The target is a leotiomyceta protein containing an intradiol ring-cleavage dioxygenase domain: MSRPTTPISTRADRDTPTRFLSRDSTVNRGVADGDPFLTEVGQISDELRHEMILLSDTLGVSMLVDAINHPRQAPASEGTVLGPFHTHDAHEKSLGSALHSDPDATPLLVLCSVADTEGRPIAGVKVDVWEGDSKGFYDVQNPARDGPDGRGVLHSDVDGRFFFQAIVPVPYPIPMDGPVGKMLQRLGRHPNRPGHVHFMLDKPGFDLLVTALYPRGDPYETSDPVFGVKESLIVDLLQVTDPAMASKYGVEVGTPLLTYDFVLFTDQQARDLRRQKAVEAMEKQKRKVVFHNGLPVPAEE

The starting design is a 70-residue minibinder: GRKFSDEETDALFDYSTVRYEEFFGVKISEKEKKKLKKIAKKFGREHGMTRDQLIEFIALILVLSQLFNQ

The two are predicted to dock like this:
């Protein structure tokens, strides 16, 4: 599964991988005791594969890979981390379906569109959605689960629209019981992610978009331990105020409402931007660029 | 997924390293790059994966080497 590629947010007060890595050497030396740590992470099992995703996320590697493989610039929507909880077993759902069965959750109506960079609607985009429950747990974290919950696969309609009923997401800690948790404790970093809803948008001919939306005002909005928040991905929750709209979508008046207009690059646009970014990076370092098996690499010496 | 030749992994490693150095504002020694490249080549020969997964592995070993290198 590829990771999204998008530049890290430019807000100076937001935690970023570059800012983190340039911090005091005492903090960096605190994680330098690496051989036992790497051995623990590298003992591969399905459980420790999840731990390797957490390591990649918390080190900023996931965001780097996103920036490399799926660079974005306006008007294309920005990507973010995939995270450890995506699955391939989500059920196909019709537009308007409820994706959660959590009785304690606050309902959320989600109304979105998908277009190309010229504003033309894109029909038939496969949209994979997942989020945690009202306690911040994903279905895969529940050993008693009976199939997928809090996730679904939708397809955009002829007008490029998709919609569903979700829940208002809540902040939750990343798992802290393994070596990544010990690392965060030694670094004095908190494990809590701001509330979010994950989206993966896939259509042949278009660059894959893996992203998430973050309702504004979360306590952890600026301190995400996986550096996943970008300004363009923070959304104001509205409310359903029109009784006709409430009836149309099968929700109550006053239901929280999330809207977002996604914009996809074509595959060609993504390829062109990847090449441009590689050339710019090598020119900044005053290196010649050669192409080796179709890949731009520095011509050292 | 597929396996990668040493030549393909060389190219991916060099590309990923340039992007890593730019993204994190660091410079990795040639000695360290040579060591990590051997690891990446072994991984690419032995495991079926996508290009993006191999890039992710390369990025991970680059980051870990910088954190644990004394």
């Amino acid at each position: 599964m590829s990771r999204p590629t998008t530049p890290i947010s430019t807000r100076a007060d937001r935690d970023t991988p570059t800012r983190f890595l340039s911090r005091d050497s005492t903090v960096n030396r605190g994680v330098a005791d690496g051989d036992p740590f790497l051995t623990e992470v590298g003992q591969i099992s399905d459980e420790l594969r999840h731990e390797m995703i957490l390591l990649s996320d918390t080190l900023g590697v996931s965001m780097l890979v996103d920036a490399i493989n799926h660079p974005r610039q306006a008007p294309a929507s920005e990507g973010t981390v995939l995270g450890p909880f995506h699955t391939h077993d989500a059920h196909e759902k019709s537009l308007g379906s409820a994706l959660h069965s959590d009785p304690d959750a606050t309902p959320l109506l989600v109304l979105c569109s998908v277009a190309d960079t010229e504003g033309r609607p894109i029909a038939g985009v496969k949209v994979d959605v997942w989020e945690g429950d009202s306690k911040g747990f994903y279905d895969v974290q529940n050993p008693a689960r009976d199939g997928p919950d809090g996730r679904g696969v939708l397809h955009s309609d002829v007008d490029g629209r998709f919609f569903f009923q979700a829940i208002v997401p809540v902040p939750y800690p990343i798992p802290m019981d393994g070596p990544v948790g010990k690392m965060l404790q030694r670094l004095g970093r908190h494990p809590n992610r701001p509330g979010h809803v994950h989206f993966m948008l896939d259509k042949p001919g278009f660059d894959l978009l893996v992203t998430a939306l973050y309702p504004r005002g979360d306590p952890y909005e600026t301190s995400d331990p996986v550096f996943g928040v970008k300004e363009s991905l923070i959304v104001d929750l509205l409310q359903v105020t029109d009784p006709a709209m409430a009836s149309k979508y099968g929700v109550e008046v006053g239901t929280p409402l999330l809207t977002y207009d996604f914009v996809l690059f074509t595959d060609q646009q993504a390829r062109d931007l990847r090449r441009q970014k590689a050339v710019e990076a090598m020119e900044k370092q005053k290196r010649k660029v050669v192409f080796h098996n179709g890949l731009p690499v520095p011509a050292e010496e | 997924g597929r396996k990668f030749s040493d030549e393909e992994t060389d190219a991916l490693f060099d590309y990923s390293t340039v992007r890593y150095e730019e993204f994190f504002g660091v410079k990795i020694s040639e000695k360290e790059k040579k060591k990590l490249k051997k690891i990446a080549k072994k991984f690419g020969r032995e495991h079926g994966m996508t290009r993006d997964q191999l890039i992710e592995f390369i990025a991970l070993i680059l980051v870990l080497s910088q954190l644990f290198n004394q």

The site is largely helical. One patch holds the target's nonpolar L59, V61, L64, V65 and I68, and another includes its A278, M282 and the strand from L295 to V297. The binder meets them mainly with helices 1 and 3. All structures and binding effects here are computed, not measured, and may be mistaken.

## Design 1: positions 27, 52 and 56

Changing K to M at position 27, D to E at position 52 and E to H at position 56 gives a far better predicted binder, which becomes the current lead. In a loop, M27 gains contact with target Q285. On helix 3, E52 rests against target N69, where D52 made a hydrogen bond. H56 keeps the contact with target V65 and adds a hydrogen bond to target S56. Removing a charge beside valine may help, but the pose shifts and no single mutation can take the credit.

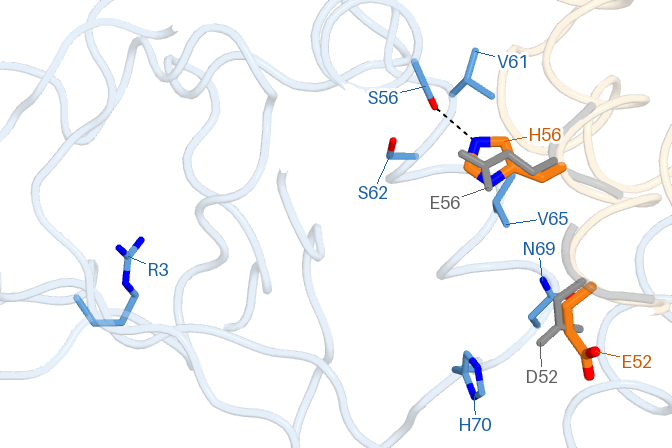
E to H at position 56 and D to E at position 52 (old side chains gray, new orange), with target S56, V65 and N69 (blue). Here and below, any dashes link polar atoms that lie close in one sampled model; the text goes by what most predictions agree on, which may be fewer bonds.

## Design 2: position 15

With Y to K at position 15, the predicted effect is strongly negative. Y15, on helix 1, spans both patches, touching target I68, A278, L295 and P296. The lysine variant cannot be placed reliably, probably because a flexible, charged chain is a poor substitute for a ring on this nonpolar surface.

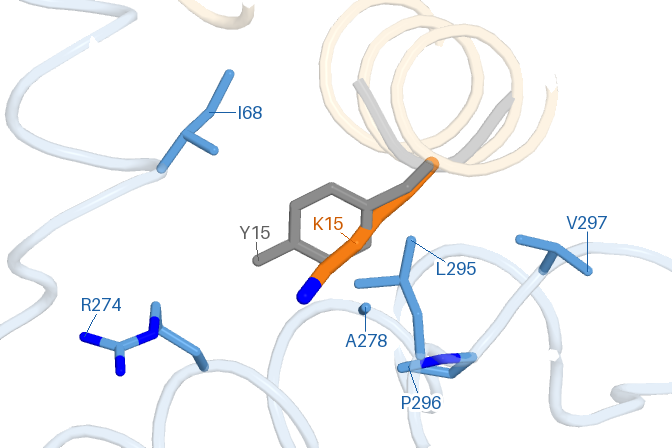
Y to K at position 15, overlaid on the earlier pose, with target I68, A278, L295 and P296.

## Design 3: position 63

With V to A at position 63, the design is predicted to bind more tightly and becomes the current lead. Valine touches target L21, L59 and V61, while alanine keeps only L59. The binder shifts, bringing its V18 to target Q285 and its F24 to target G60 while losing contacts with target H292. A smaller side chain may let helix 3 settle more comfortably.

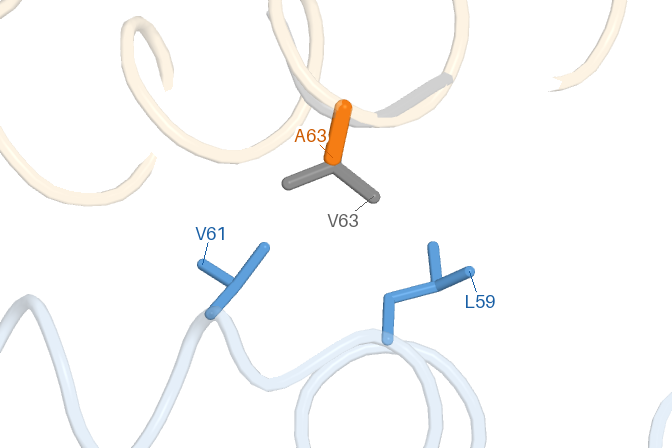
V to A at position 63, with the old binder overlaid on the new pose beside target L59 and V61.

## Design 4: position 11

Mutating A to F at position 11 leaves predicted binding about the same. The pose shifts, and this helix 1 position trades target V297 for M282 and P298, apparently an even exchange of nonpolar contacts. Alanine stays.

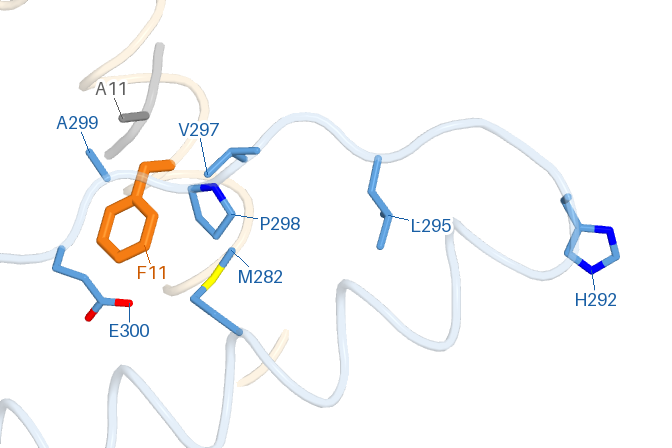
A to F at position 11, with target M282, V297 and P298.

## Design 5: position 59

The predicted effect of A to W at position 59 is neutral. From helix 3, alanine only grazes target V61, L64 and V65, whereas tryptophan presses against them and target I68. The pose shifts, however, and binder Y15 loses target A278. Gains and losses may cancel, and the current lead stands.

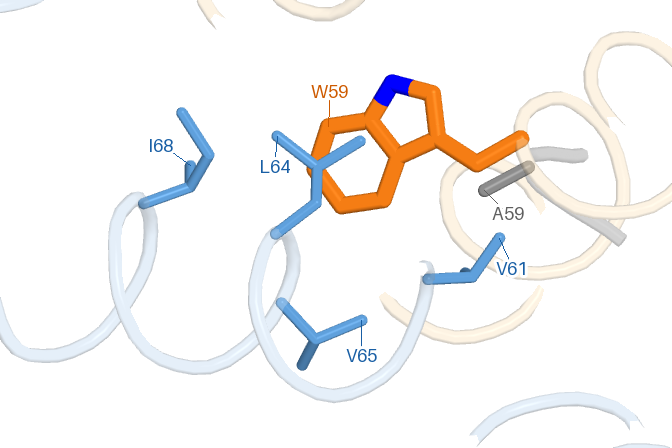
A to W at position 59, with target V61, L64, V65 and I68.

## Design 6: position 27

Reverting M to K at position 27 yields a better predicted binder, now the current lead. In this background neither loop residue holds a lasting contact with the target, so the contacts do not explain the gain. The result suggests that design 1 owes its advantage to position 52, 56 or both.

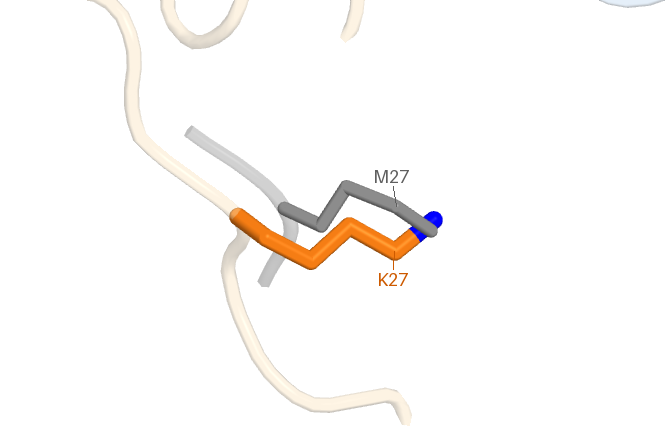
M to K at position 27, with no target residue near enough to draw.

## Design 7: position 57

With F to I at position 57, the design is predicted to bind about as well as the current lead. Neither side chain engages the target consistently from this spot on helix 3, and F57 remains.

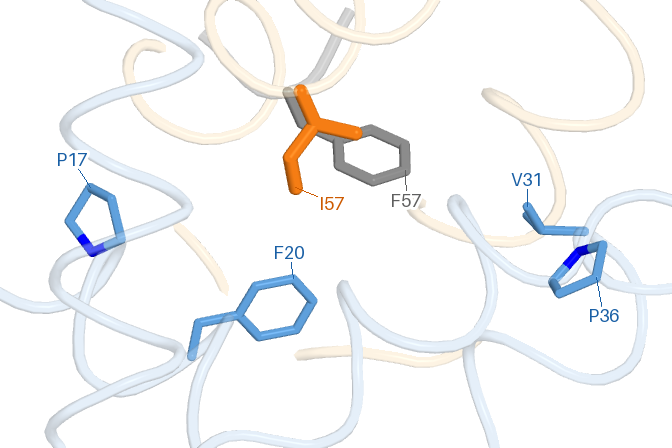
F to I at position 57, with target P17, F20, V31 and P36.

## Design 8: position 49

Changing M to F at position 49 makes little predicted difference. This loop position gains a contact with target F20 that methionine lacks, but the aromatic pairing brings no evident benefit and is not kept.

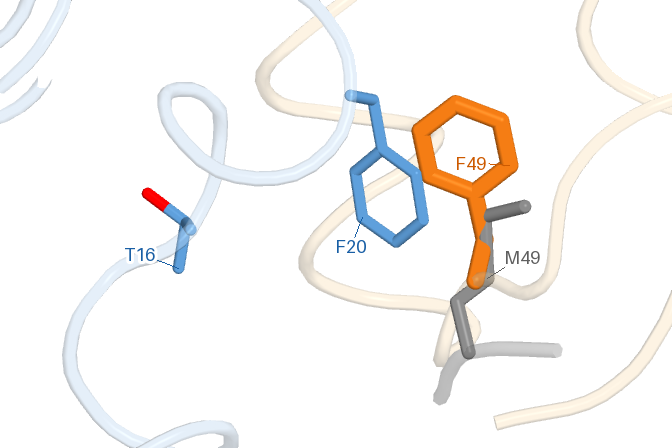
M to F at position 49, with target T16 and F20.

## Design 9: position 64

L to F at position 64 produces a comparable predicted binder. The helix 3 leucine lies against target L55 and L59, and phenylalanine gives up both as the pose shifts. Those contacts seem dispensable, though leucine is retained.

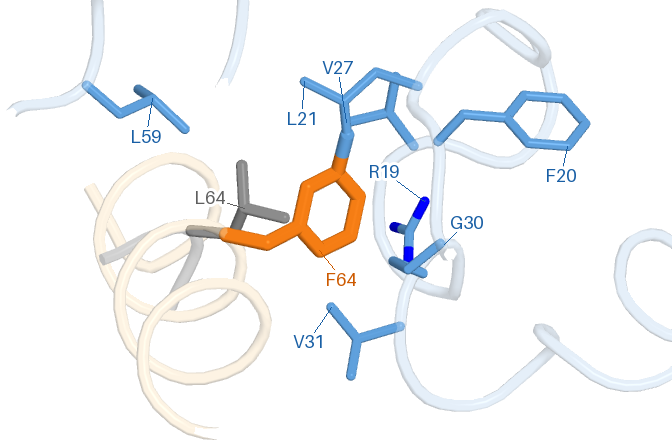
L to F at position 64, with target F20, L21 and L59.

## Design 10: positions 52, 53 and 56

Together, E to T at position 52, Q to R at position 53 and H to L at position 56 have a negative predicted effect. Position 52 moves from target N69 to D15. Position 53 leaves target D13 for F20 and places a positive charge near target R19. L56 adds nonpolar contacts but cannot hydrogen-bond to target S56. Repulsion and the lost bond are both plausible causes.

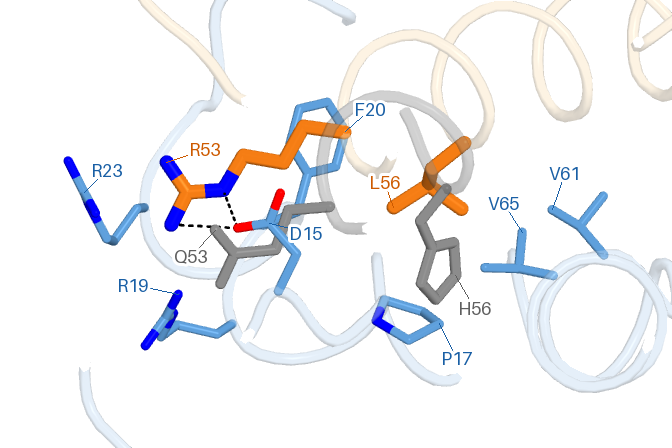
Q to R at position 53 and H to L at position 56, with target P17, R19, F20 and V65.

## Design 11: position 56

With H to T at position 56 alone, the design is predicted to bind more weakly. Threonine still touches target V65, but the hydrogen bond to target S56 disappears, and in the shifted pose binder L60 loses target V61. Histidine may offer a useful mix of reach and polarity, since glutamate, leucine and threonine all lack that bond.

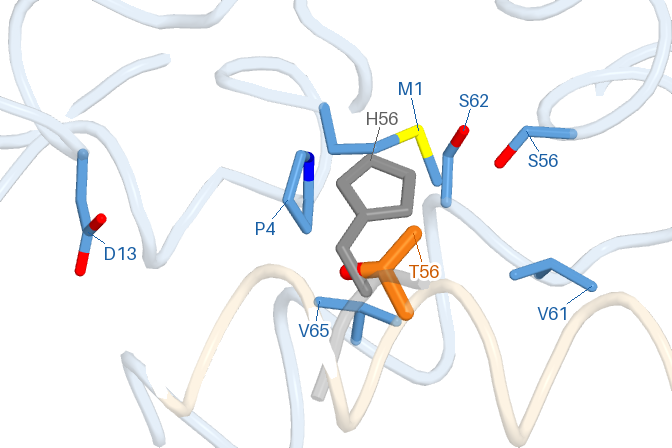
H to T at position 56, with target S56, V61 and V65.

## Design 12: positions 39, 59 and 63

Combining I to Y at position 39, A to Y at position 59 and A to L at position 63 makes a far poorer predicted binder. Each adds contact: Y39, on helix 2, with target L38, Y59 with target L64, V65 and I68, and L63 with target V61. Yet the binder moves, and its D14 loses a salt bridge to target R287. Bulk at position 63 is a reasonable suspect given design 3, though it is not isolated here.

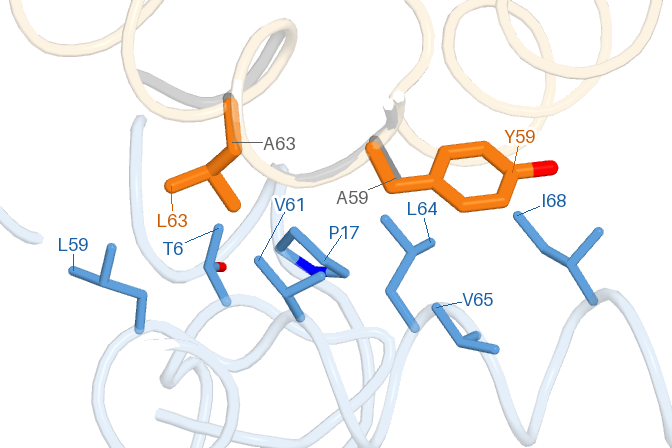
A to Y at position 59 and A to L at position 63, with the old binder overlaid on the new pose beside target L59, V61, L64, V65 and I68.

## Design 13: position 53

Q to S at position 53 leaves the prediction essentially unchanged. The shorter serine loses target D13, while binder F24 picks up target L64. The glutamine contact appears nonessential, and the current lead carries on.

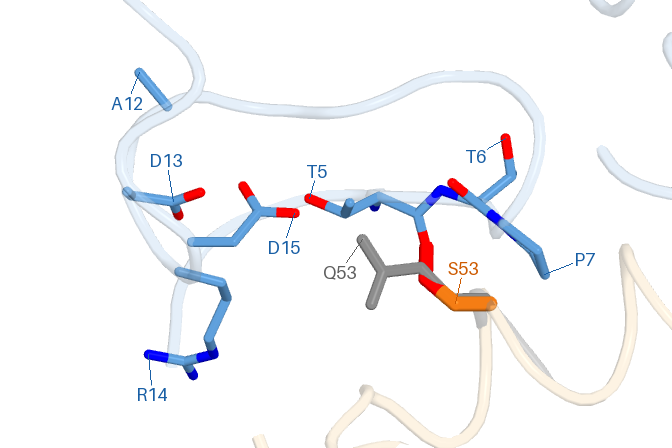
Q to S at position 53, with target D13, R14 and D15.

## Design 14: position 22

For E to N at position 22, the predicted effect is negligible. A salt bridge from helix 1 to target K284 becomes a simple contact, and asparagine hydrogen-bonds to target Q285 and the backbone of target A281. The new bonds may offset the lost charge pair. E22 stays.

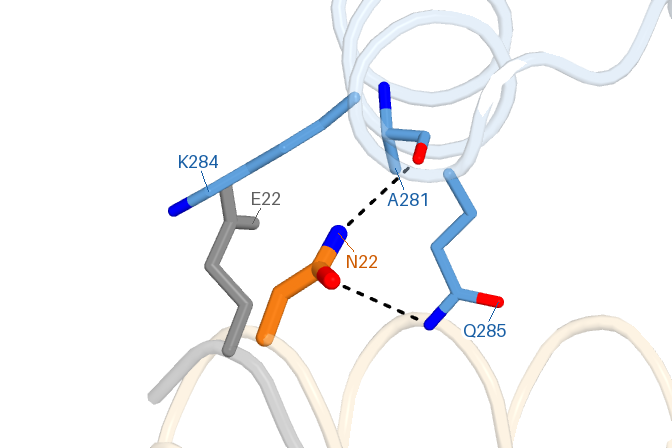
E to N at position 22, with target A281, K284 and Q285.

## Design 15: positions 19, 23 and 52

A design with R to H at position 19, F to V at position 23 and E to I at position 52 is predicted to bind far more weakly. H19 keeps target I68 and adds A278, and I52 still meets target N69. V23 holds target L64 but loses M63, and the shifted pose breaks the salt bridge from binder D14 to target R287. Losing the ring at position 23 may loosen helix 1, although any of the mutations could contribute.

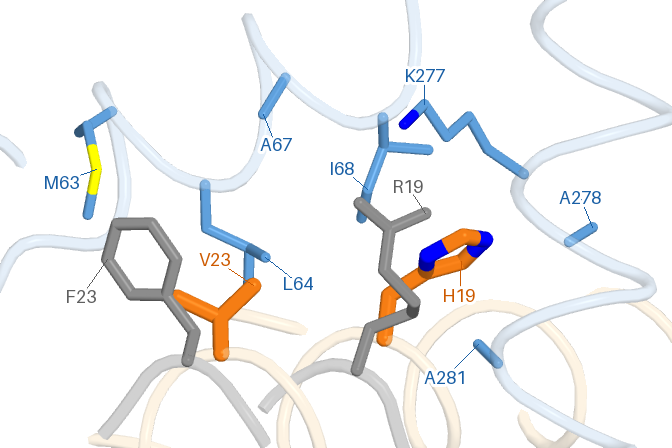
R to H at position 19 and F to V at position 23, with target M63, L64, I68 and A278.

## Design 16: positions 12, 43 and 51

L to F at position 12, F to Y at position 43 and R to A at position 51 give a predicted binder on a par with the current lead. Position 12 swaps target L295 for V297, and Y43 just brushes target F20 and D24. A51 removes a like charge near target R274 but gives up most of the contact with target L295. These effects may balance, and none of the mutations is kept.

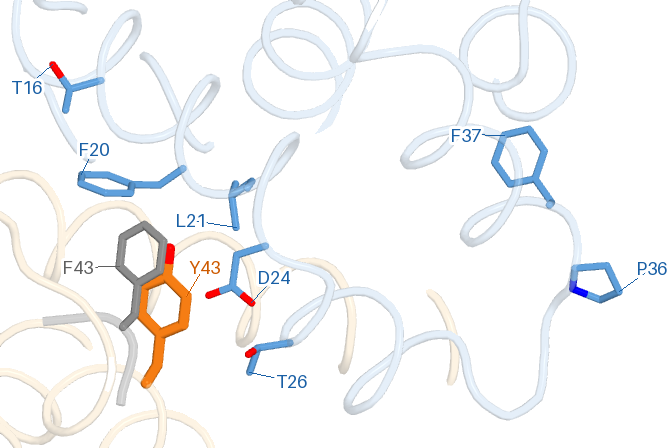
F to Y at position 43, with target F20 and D24.

## What the predictions favor

The best overall is design 6, a far better predicted binder than the start, carrying D to E at position 52, E to H at position 56 and V to A at position 63: GRKFSDEETDALFDYSTVRYEEFFGVKISEKEKKKLKKIAKKFGREHGMTREQLIHFIALILALSQLFNQ

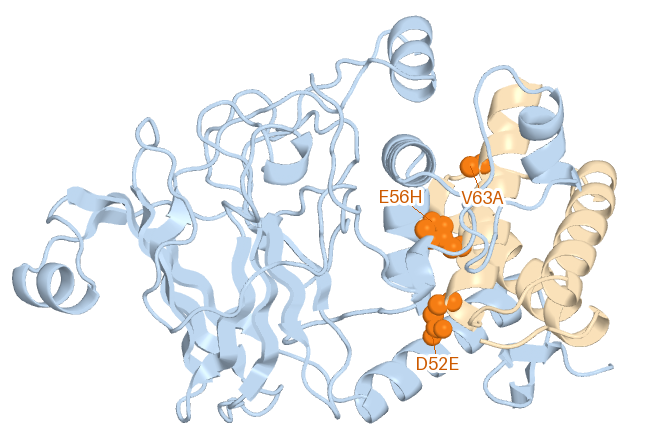
The final complex, with the target pale blue, the binder pale orange and side chains that differ from the start as orange spheres.

On binder helix 1, the predictions favor aromatic and nonpolar side chains. Y15 lies against target A278, M282 and P296, supported by V18, while Y20 and F23 cover target L64. The case for Y15 is direct, whereas that for F23 and the D14 salt bridge rests on combined mutations.

On helix 3, they favor a small residue at position 63, facing target L59, and histidine at position 56, which both touches target V65 and hydrogen-bonds to target S56. E52 meets target N69, but its own contribution is unresolved.

The predictions argue against lysine at position 15, threonine at position 56, larger side chains at position 63 and, more tentatively, positive charge at position 53. Large aromatics at positions 11, 49 and 59 add contacts without improving predicted binding, so judge a mutation by how the whole binder sits as well as by what the new side chain touches.